Researcher: The target is the sulfurtransferase complex subunit TusD from Oceanospirillaceae: MATFSLLLTQSPHSGISHTLAQQFARSLLSQGHTLQRVFFYQDAVFAALGTQNPVQGQPSISQQWQALATEHGFSLQVCIANALRRGVVDKTEQQRYNLPTDTLAEGFELAGLGEMAEAALDSDRIIDF

The starting nanobody, numbered sequentially along its chain, is: DVQLVESGGGLVQAGGSLRLSCAASGFTSSDAFEYWGRQAPGKGREWVSGISVREGDIAYASSVKGRFTISRDNAKNTLYLQMNNLKPEDTALYYCARIDFTGVPLRDGDYWGQGTQVTVSS

Co-folded model of the target and the binder:
């Protein structure tokens, strides 16, 4: 039994990194391991946009991550610097920078470098995607 | 091969200073976060301070803010921790660590040094 954290850096809208990460998460959880968090960095932060209109009849990438995190109790953490630069904004940062609106989907939280270090300390493995 | 090697630990009296170094070798990307952690005898690991390699964004744990300064010489791939006004509770094994986020699927993304001992006498 091991404790995992996942690190994603690529856009959910290109390639298969988010699909692979979700499949890996399901597999490790089914094998009795634990997942502390998924950390979204660089373009992966787009997964946390609540303002997505998915293909009809399909959940958005945000909804897919939300469902997994809710079912298994792990955190969805988004690098705050990368998020702000890409228009992924919670209410706190919206007000702080006087931006027109907030866009962060529920279930995701903006996180700093300290949280990334905590992921490394709290986990036996960090798996890059 | 990749490697992280710490140096600069030692014995120092309370109120004193030390500077730790961590030489990184074999890493080819700036898409990384490097940090100092520490582990006191009989206690769990805690993070101390970190820096993003490409962006230079810096963070400190509240227990060291204002006393410790992290920096990185990107030309030398060397991470530093300047520790001032040291206290006996800062006594620990200090190690550097690195988290890569290169986007290569199913790869281990974290690396650790062996650590260097810091002992602060009262």
């Amino acid at each position: 039994m091991a404790t995992f954290s996942l690190l994603l850096t690529q856009s959910p809208h290109s390639g298969i990194s988010h699909t692979l990460a979700q499949q890996f998460a399901r597999s490790l959880l089914s094998q009795g391991h634990t997942l502390q968090r998924v950390f979204f960095y660089q373009d992966a932060v787009f997964a946390a946009l609540g303002t997505q209109n998915p293909v009809q009849g399909q959940p958005s990438i945000s909804q897919q991550w939300q469902a997994l995190a809710t079912e298994h109790g792990f955190s969805l953490q988004v690098c705050i610097a990368n998020a702000l630069r890409r228009g992924v904004v919670d209410k706190t940062e919206q007000q702080r920078y006087n931006l027109p609106t907030d866009t962060l989907a529920e279930g995701f939280e903006l996180a700093g470098l300290g949280e990334m270090a905590e992921a490394a300390l709290d986990s036996d493995r960090i798996i890059d995607f | 091969d990749v490697q992280l090697v710490e140096s600069g630990g030692g014995l120092v009296q309370a109120g004193g200073s030390l500077r730790l170094s961590c030489a990184a070798s074999g890493f080819t990307s700036s898409d990384a976060f490097e940090y100092w952690g520490r582990q006191a005898p009989g206690k769990g690991r805690e993070w101390v301070s970190g820096i993003s390699v490409r962006e230079g964004d810096i963070a400190y744990a509240s227990s060291v803010k204002g006393r410790f300064t992290i920096s990185r010489d990107n030309a030398k791939n060397t991470l530093y921790l300047q520790m001032n006004n040291l206290k006996p509770e800062d006594t620990a094994l200090y190690y550097c660590a690195r988290i890569d986020f290169t986007g290569v699927p199913l790869r281990d993304g974290d690396y650790w040094g062996q650590g260097t001992q810091v002992t602060v006498s009262s």

Modeller: All structures and effects of edits here are inferred from computed predictions, not measured.

Researcher: The first step changes the binder's V to I at position 104, in CDR3. Does that reduce affinity for the target?

Modeller: No, predicted affinity seems steady. Valine only grazes the target's D128 and F129, and isoleucine grazes just D128, so the extra carbon probably has little to engage. The starting design remains the current lead.

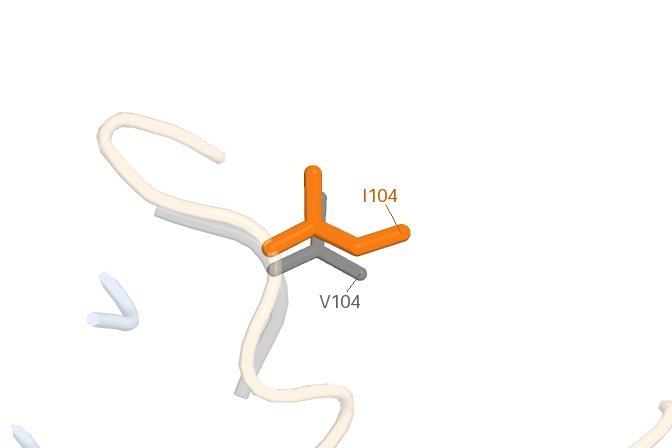
V to I at position 104, with the old side chain gray and the new one orange; target residues, blue in close-ups, are too distant to be drawn here. Only one of the repeated predictions is pictured each time, with dashes for its possible hydrogen bonds; the description keeps to bonds found in a majority of the models.

Researcher: Is D to V at position 57 in CDR2, with L to W at position 106 in CDR3, an improvement or a regression?

Modeller: A large predicted regression. Binder D57 forms a salt bridge with target R85, while L106 rests against target F24 and F129 and pairs its backbone with D128. Valine removes the charge, and tryptophan may be too bulky for that patch. The variant cannot be placed reliably, though, and neither edit can be blamed alone.

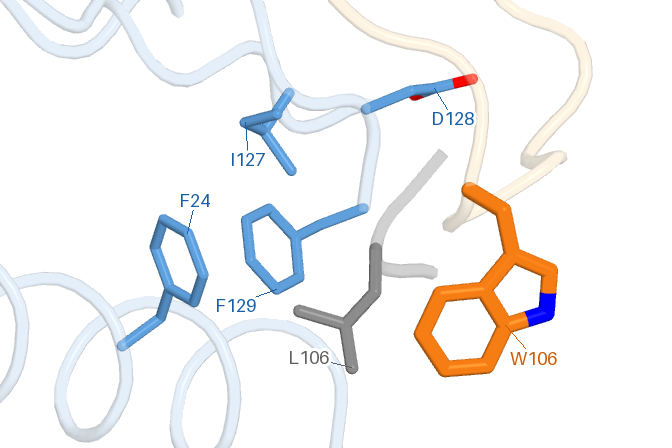
L to W at position 106, laid onto the earlier pose beside target F24, I127, D128 and F129.

Researcher: Would E to Q at position 55, in CDR2, make binding worse or better?

Modeller: Worse, by the prediction. The glutamate lies loosely near target Y41, Q42, N82 and R85, whereas glutamine skims only Y41. Binder R45 gains a hydrogen bond to the backbone of target L121, but the edit is still dropped. A negative charge near R85 may help even without a direct salt bridge.

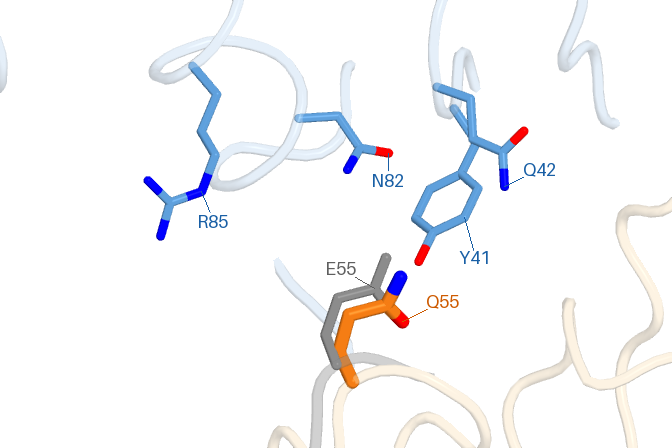
E to Q at position 55, with target Y41, Q42, N82 and R85.

Researcher: Does G to M at position 103, in CDR3, push affinity up or down?

Modeller: Predicted affinity goes far down. The glycine's backbone hydrogen-bonds to target Q10 and D128. With methionine there is no dependable model of the complex, so contacts cannot show the cause. This side chain may disturb how the loop sits.

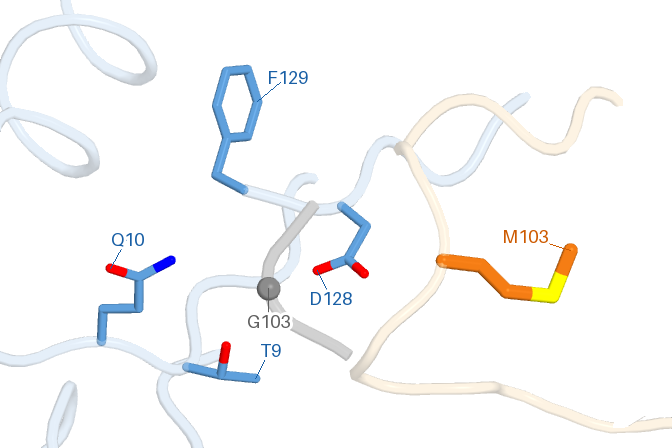
G to M at position 103, overlaid on the earlier pose with target T9, Q10, D128 and F129.

Researcher: What's the verdict on I to P at position 99, also in CDR3?

Modeller: Unfavorable: much weaker predicted binding. Isoleucine sits on a hydrophobic patch of target M116, A120 and I126, and the proline variant finds no convincing placement. Proline has less reach, lacks a backbone NH and restricts the chain, any of which could unsettle the base of the loop.

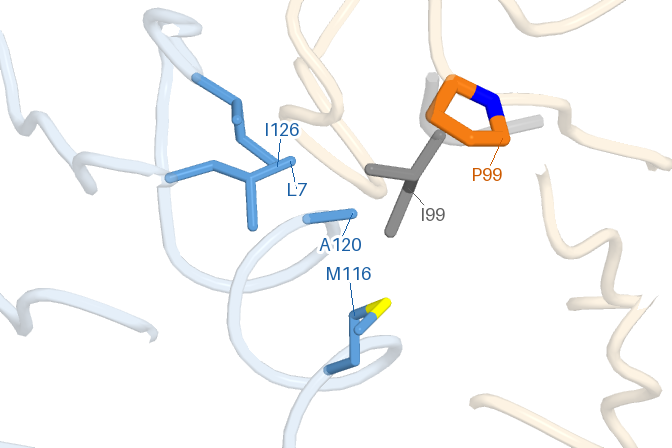
I to P at position 99, laid onto the earlier pose with target L7, M116, A120 and I126.

Researcher: Do F to E at position 101 and T to K at position 102, together in CDR3, reduce affinity?

Modeller: Yes, modelled affinity falls sharply. Binder F101 nestles among target L7, T9, Y41 and M116, and T102 hydrogen-bonds to target D128 through both backbone and side chain. How the variant would dock is uncertain. Putting a charge into the phenylalanine's largely nonpolar site is plausibly costly, but that effect cannot be separated from the lysine's.

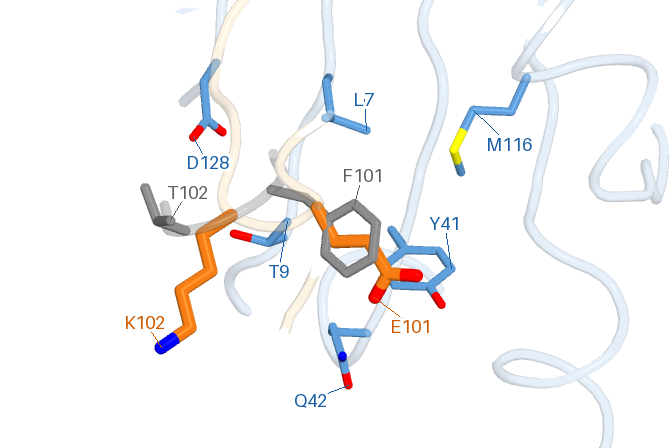
F to E at position 101 and T to K at position 102, laid onto the earlier pose with target L7, T9, Y41, Q42, M116 and D128.

Researcher: Is G to P at position 103 an improvement or a regression over the current lead?

Modeller: A severe regression in the prediction. No trustworthy arrangement emerges, so the fate of the backbone bonds to target Q10 and D128 is unknown. Proline's rigid ring and missing NH could interfere with them. The starting design is still the current lead.

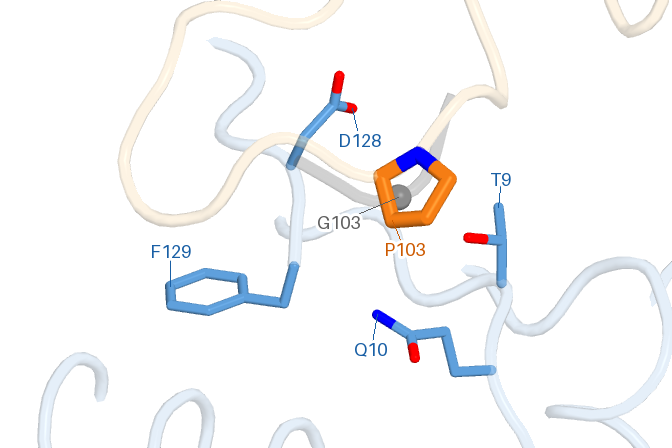
G to P at position 103, with target T9, Q10, D128 and F129.

Researcher: Would S to A at position 52, in CDR2, make this a worse binder or a better one?

Modeller: Better, as modelled, and it becomes the current lead. Both residues only brush target Y41 and L113, so the contact changes lie elsewhere. Binder R45 hydrogen-bonds to the backbone of target L121, W47 meets target E118, and E55 hydrogen-bonds to target Q42, while G103 loses its backbone bond to target D128. Removing the hydroxyl may let this face settle a little differently.

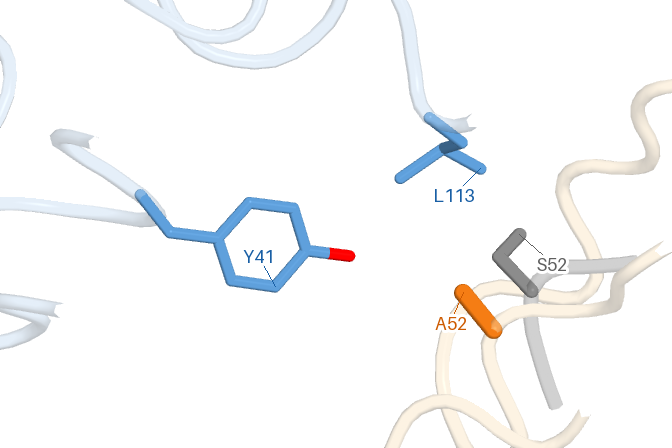
S to A at position 52, with target Y41 and L113.

Researcher: Which way does D to L at position 108, in CDR3, move affinity?

Modeller: Steeply down, in the prediction. Aspartate lies against target R125 and forms a salt bridge with it, while leucine makes only glancing contact with R125, I126 and I127. Binder G103 regains its bond to target D128, but E55 loses its bond to target Q42 and I99 comes off target I126. The missing charge pair is the likeliest cause.

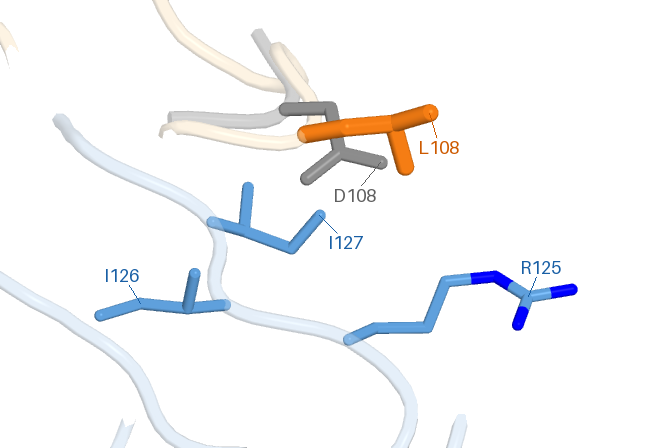
D to L at position 108, with target R125, I126 and I127.

Researcher: What's the verdict on G to H at position 103 with G to A at position 109, both in CDR3?

Modeller: Favorable: stronger predicted binding, so both join A52 in the current lead. Where G103 only skirts target Q10 and D128, histidine makes a backbone hydrogen bond to D128. A109 keeps the backbone pairing with target I126 and adds packing against I126 and D128. Binder R45 loses its bond to target L121, and I99 leaves target A120 and I126. The new methyl may fill a small gap, but neither edit can be credited alone. Evidently position 103 need not be glycine.

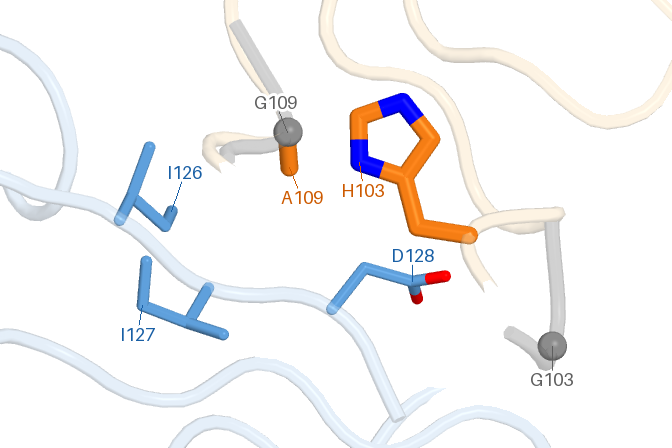
G to H at position 103 and G to A at position 109, with the old binder laid onto the new pose beside target I126, I127 and D128.

Researcher: Does H to Y at position 103 reduce affinity?

Modeller: Yes, computed affinity drops greatly. Tyrosine lies against target Q10 and F129 but lacks histidine's backbone bond to D128. Binder A59 gains contact with target L113, and R107 a salt bridge with target D128. However, D57 loses its bridge to target R85, F101 its contact with target T9, and T102 its backbone bond to D128. Fitting the larger ring seems to shift the wider interface, so histidine stays.

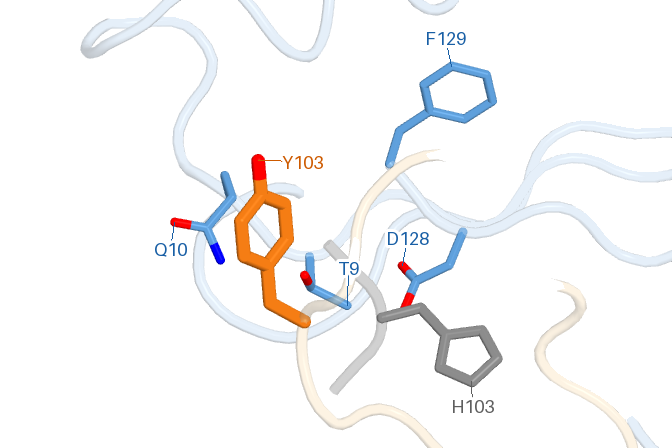
H to Y at position 103, with the old binder laid onto the new pose beside target T9, Q10, D128 and F129.

Researcher: Is A to E at position 52 an improvement or a regression?

Modeller: A large regression in expected binding. Alanine is at the edge of contact with target Y41 and L113. Glutamate presses on L113, and binder E55 gains a salt bridge with target R85. Those gains don't explain the result. One possibility is the cost of holding a carboxylate against a leucine.

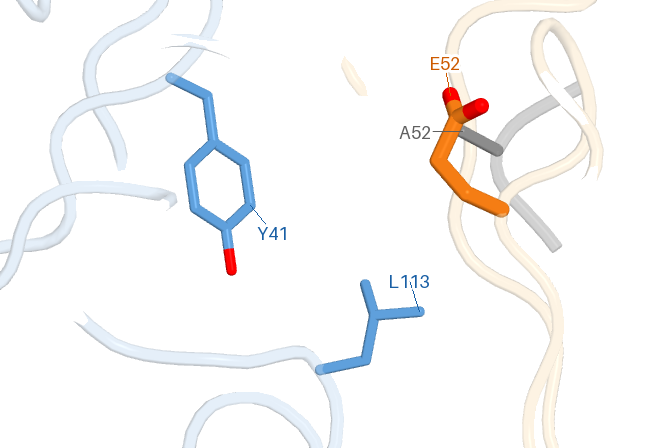
A to E at position 52, with target Y41 and L113.

Researcher: Would R to H at position 107 plus A to Y at position 109, in CDR3, make binding worse or better?

Modeller: Much worse, the prediction suggests. In the current lead, R107 only lightly meets target I126, I127 and D128, and histidine is similarly peripheral. Tyrosine still contacts D128 but loses alanine's backbone pairing and packing with I126. Binder L106 also comes off target F129, and D110 off I126. The ring may pry the loop from the target's strand, though the histidine could contribute.

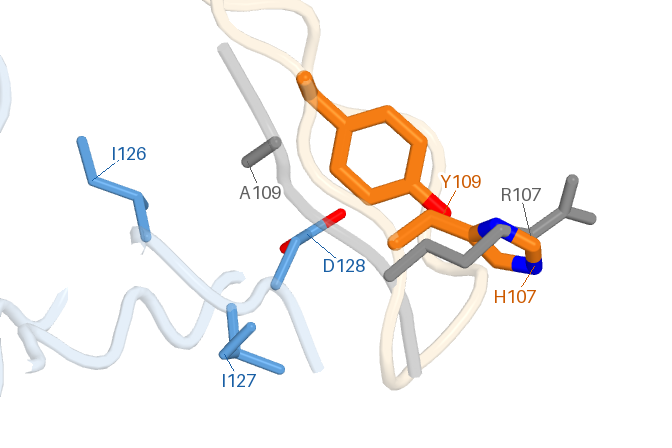
R to H at position 107 and A to Y at position 109, with target I126, I127 and D128.

Researcher: Does D to W at position 108 send affinity up or down?

Modeller: Far down, as computed. Tryptophan still leans on target R125, and binder I99 regains target I126, but the salt bridge is gone. Together with the leucine variant, this suggests that packing cannot replace the negative charge here.

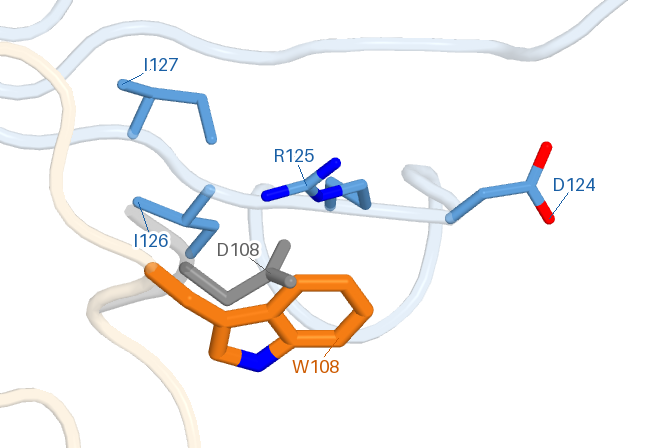
D to W at position 108, with target D124, R125, I126 and I127.

Researcher: What's the binding verdict on I to Y at position 99?

Modeller: Unfavorable: binding is predicted to be far weaker. In the current lead, isoleucine rests on target M116, while tyrosine reaches L7 and I126 instead. Packing is lost between binder Y35 and target A117, D108 and target R125, and A109 and target I126. The ring probably displaces its neighbors. With proline also faring badly, isoleucine's particular shape seems to matter.

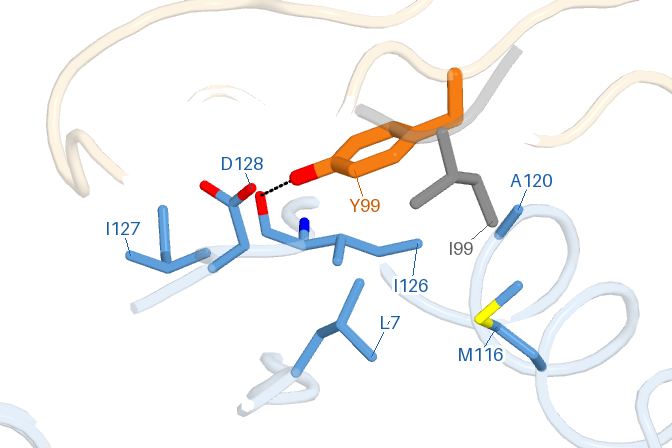
I to Y at position 99, with target L7, M116, A120, I126, I127 and D128.

Researcher: Does D to N at position 31, in CDR1, reduce affinity?

Modeller: No, predicted affinity increases, and the edit is kept. Aspartate scarcely reaches target Q42, whereas asparagine hydrogen-bonds to it. Binder R45 also recovers its bond to the backbone of target L121. An amide can both donate and accept hydrogen bonds, which may make it a better partner for this glutamine.

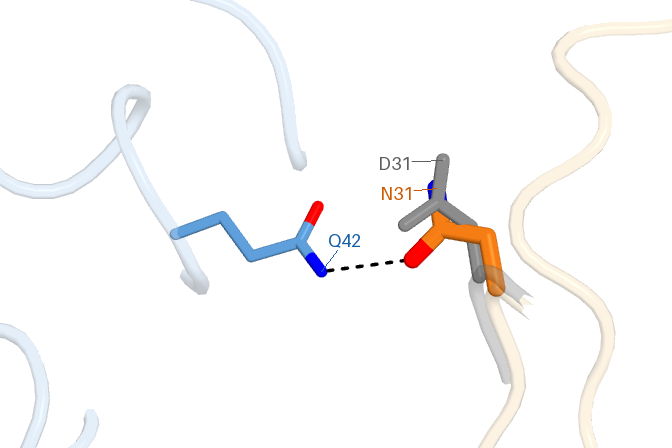
D to N at position 31, with target Q42.

Researcher: Which design ranks best overall?

Modeller: The one carrying N31, A52, H103 and A109. It ranks far above the start, with a confidently predicted interface: DVQLVESGGGLVQAGGSLRLSCAASGFTSSNAFEYWGRQAPGKGREWVSGIAVREGDIAYASSVKGRFTISRDNAKNTLYLQMNNLKPEDTALYYCARIDFTHVPLRDADYWGQGTQVTVSS

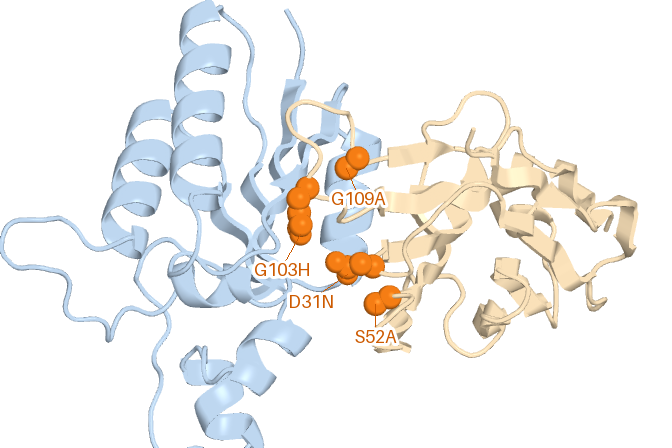
The whole final complex, with the target pale blue, the binder pale orange and side chains that differ from the start as orange spheres.

Researcher: What does this target want from a binder?

Modeller: The predictions favor a hydrophobic center. Binder F33, Y35, W47, Y95 and W112 cover the target's helical surface from L113 to L121. In CDR3, a branched aliphatic I99 meets target M116, an aromatic F101 sits among target L7, T9, Y41 and M116, and L106 rests on target F24.

Around that center, they favor acidic D108 facing target R125, acidic E55 and D57 near target R85, an amide at 31 for target Q42, and a small nonpolar residue at 52. They also favor CDR3 backbone bonds to the target's strand at I126 and D128, made by A109 and H103, which are supported only as a pair.

They disfavor removing the charge at 55 or 108, glutamate at 52, proline or tyrosine at 99, and methionine, proline or tyrosine at 103. Charge at 101 and large rings at 106 or 109 also look risky, though that evidence comes only from combined edits.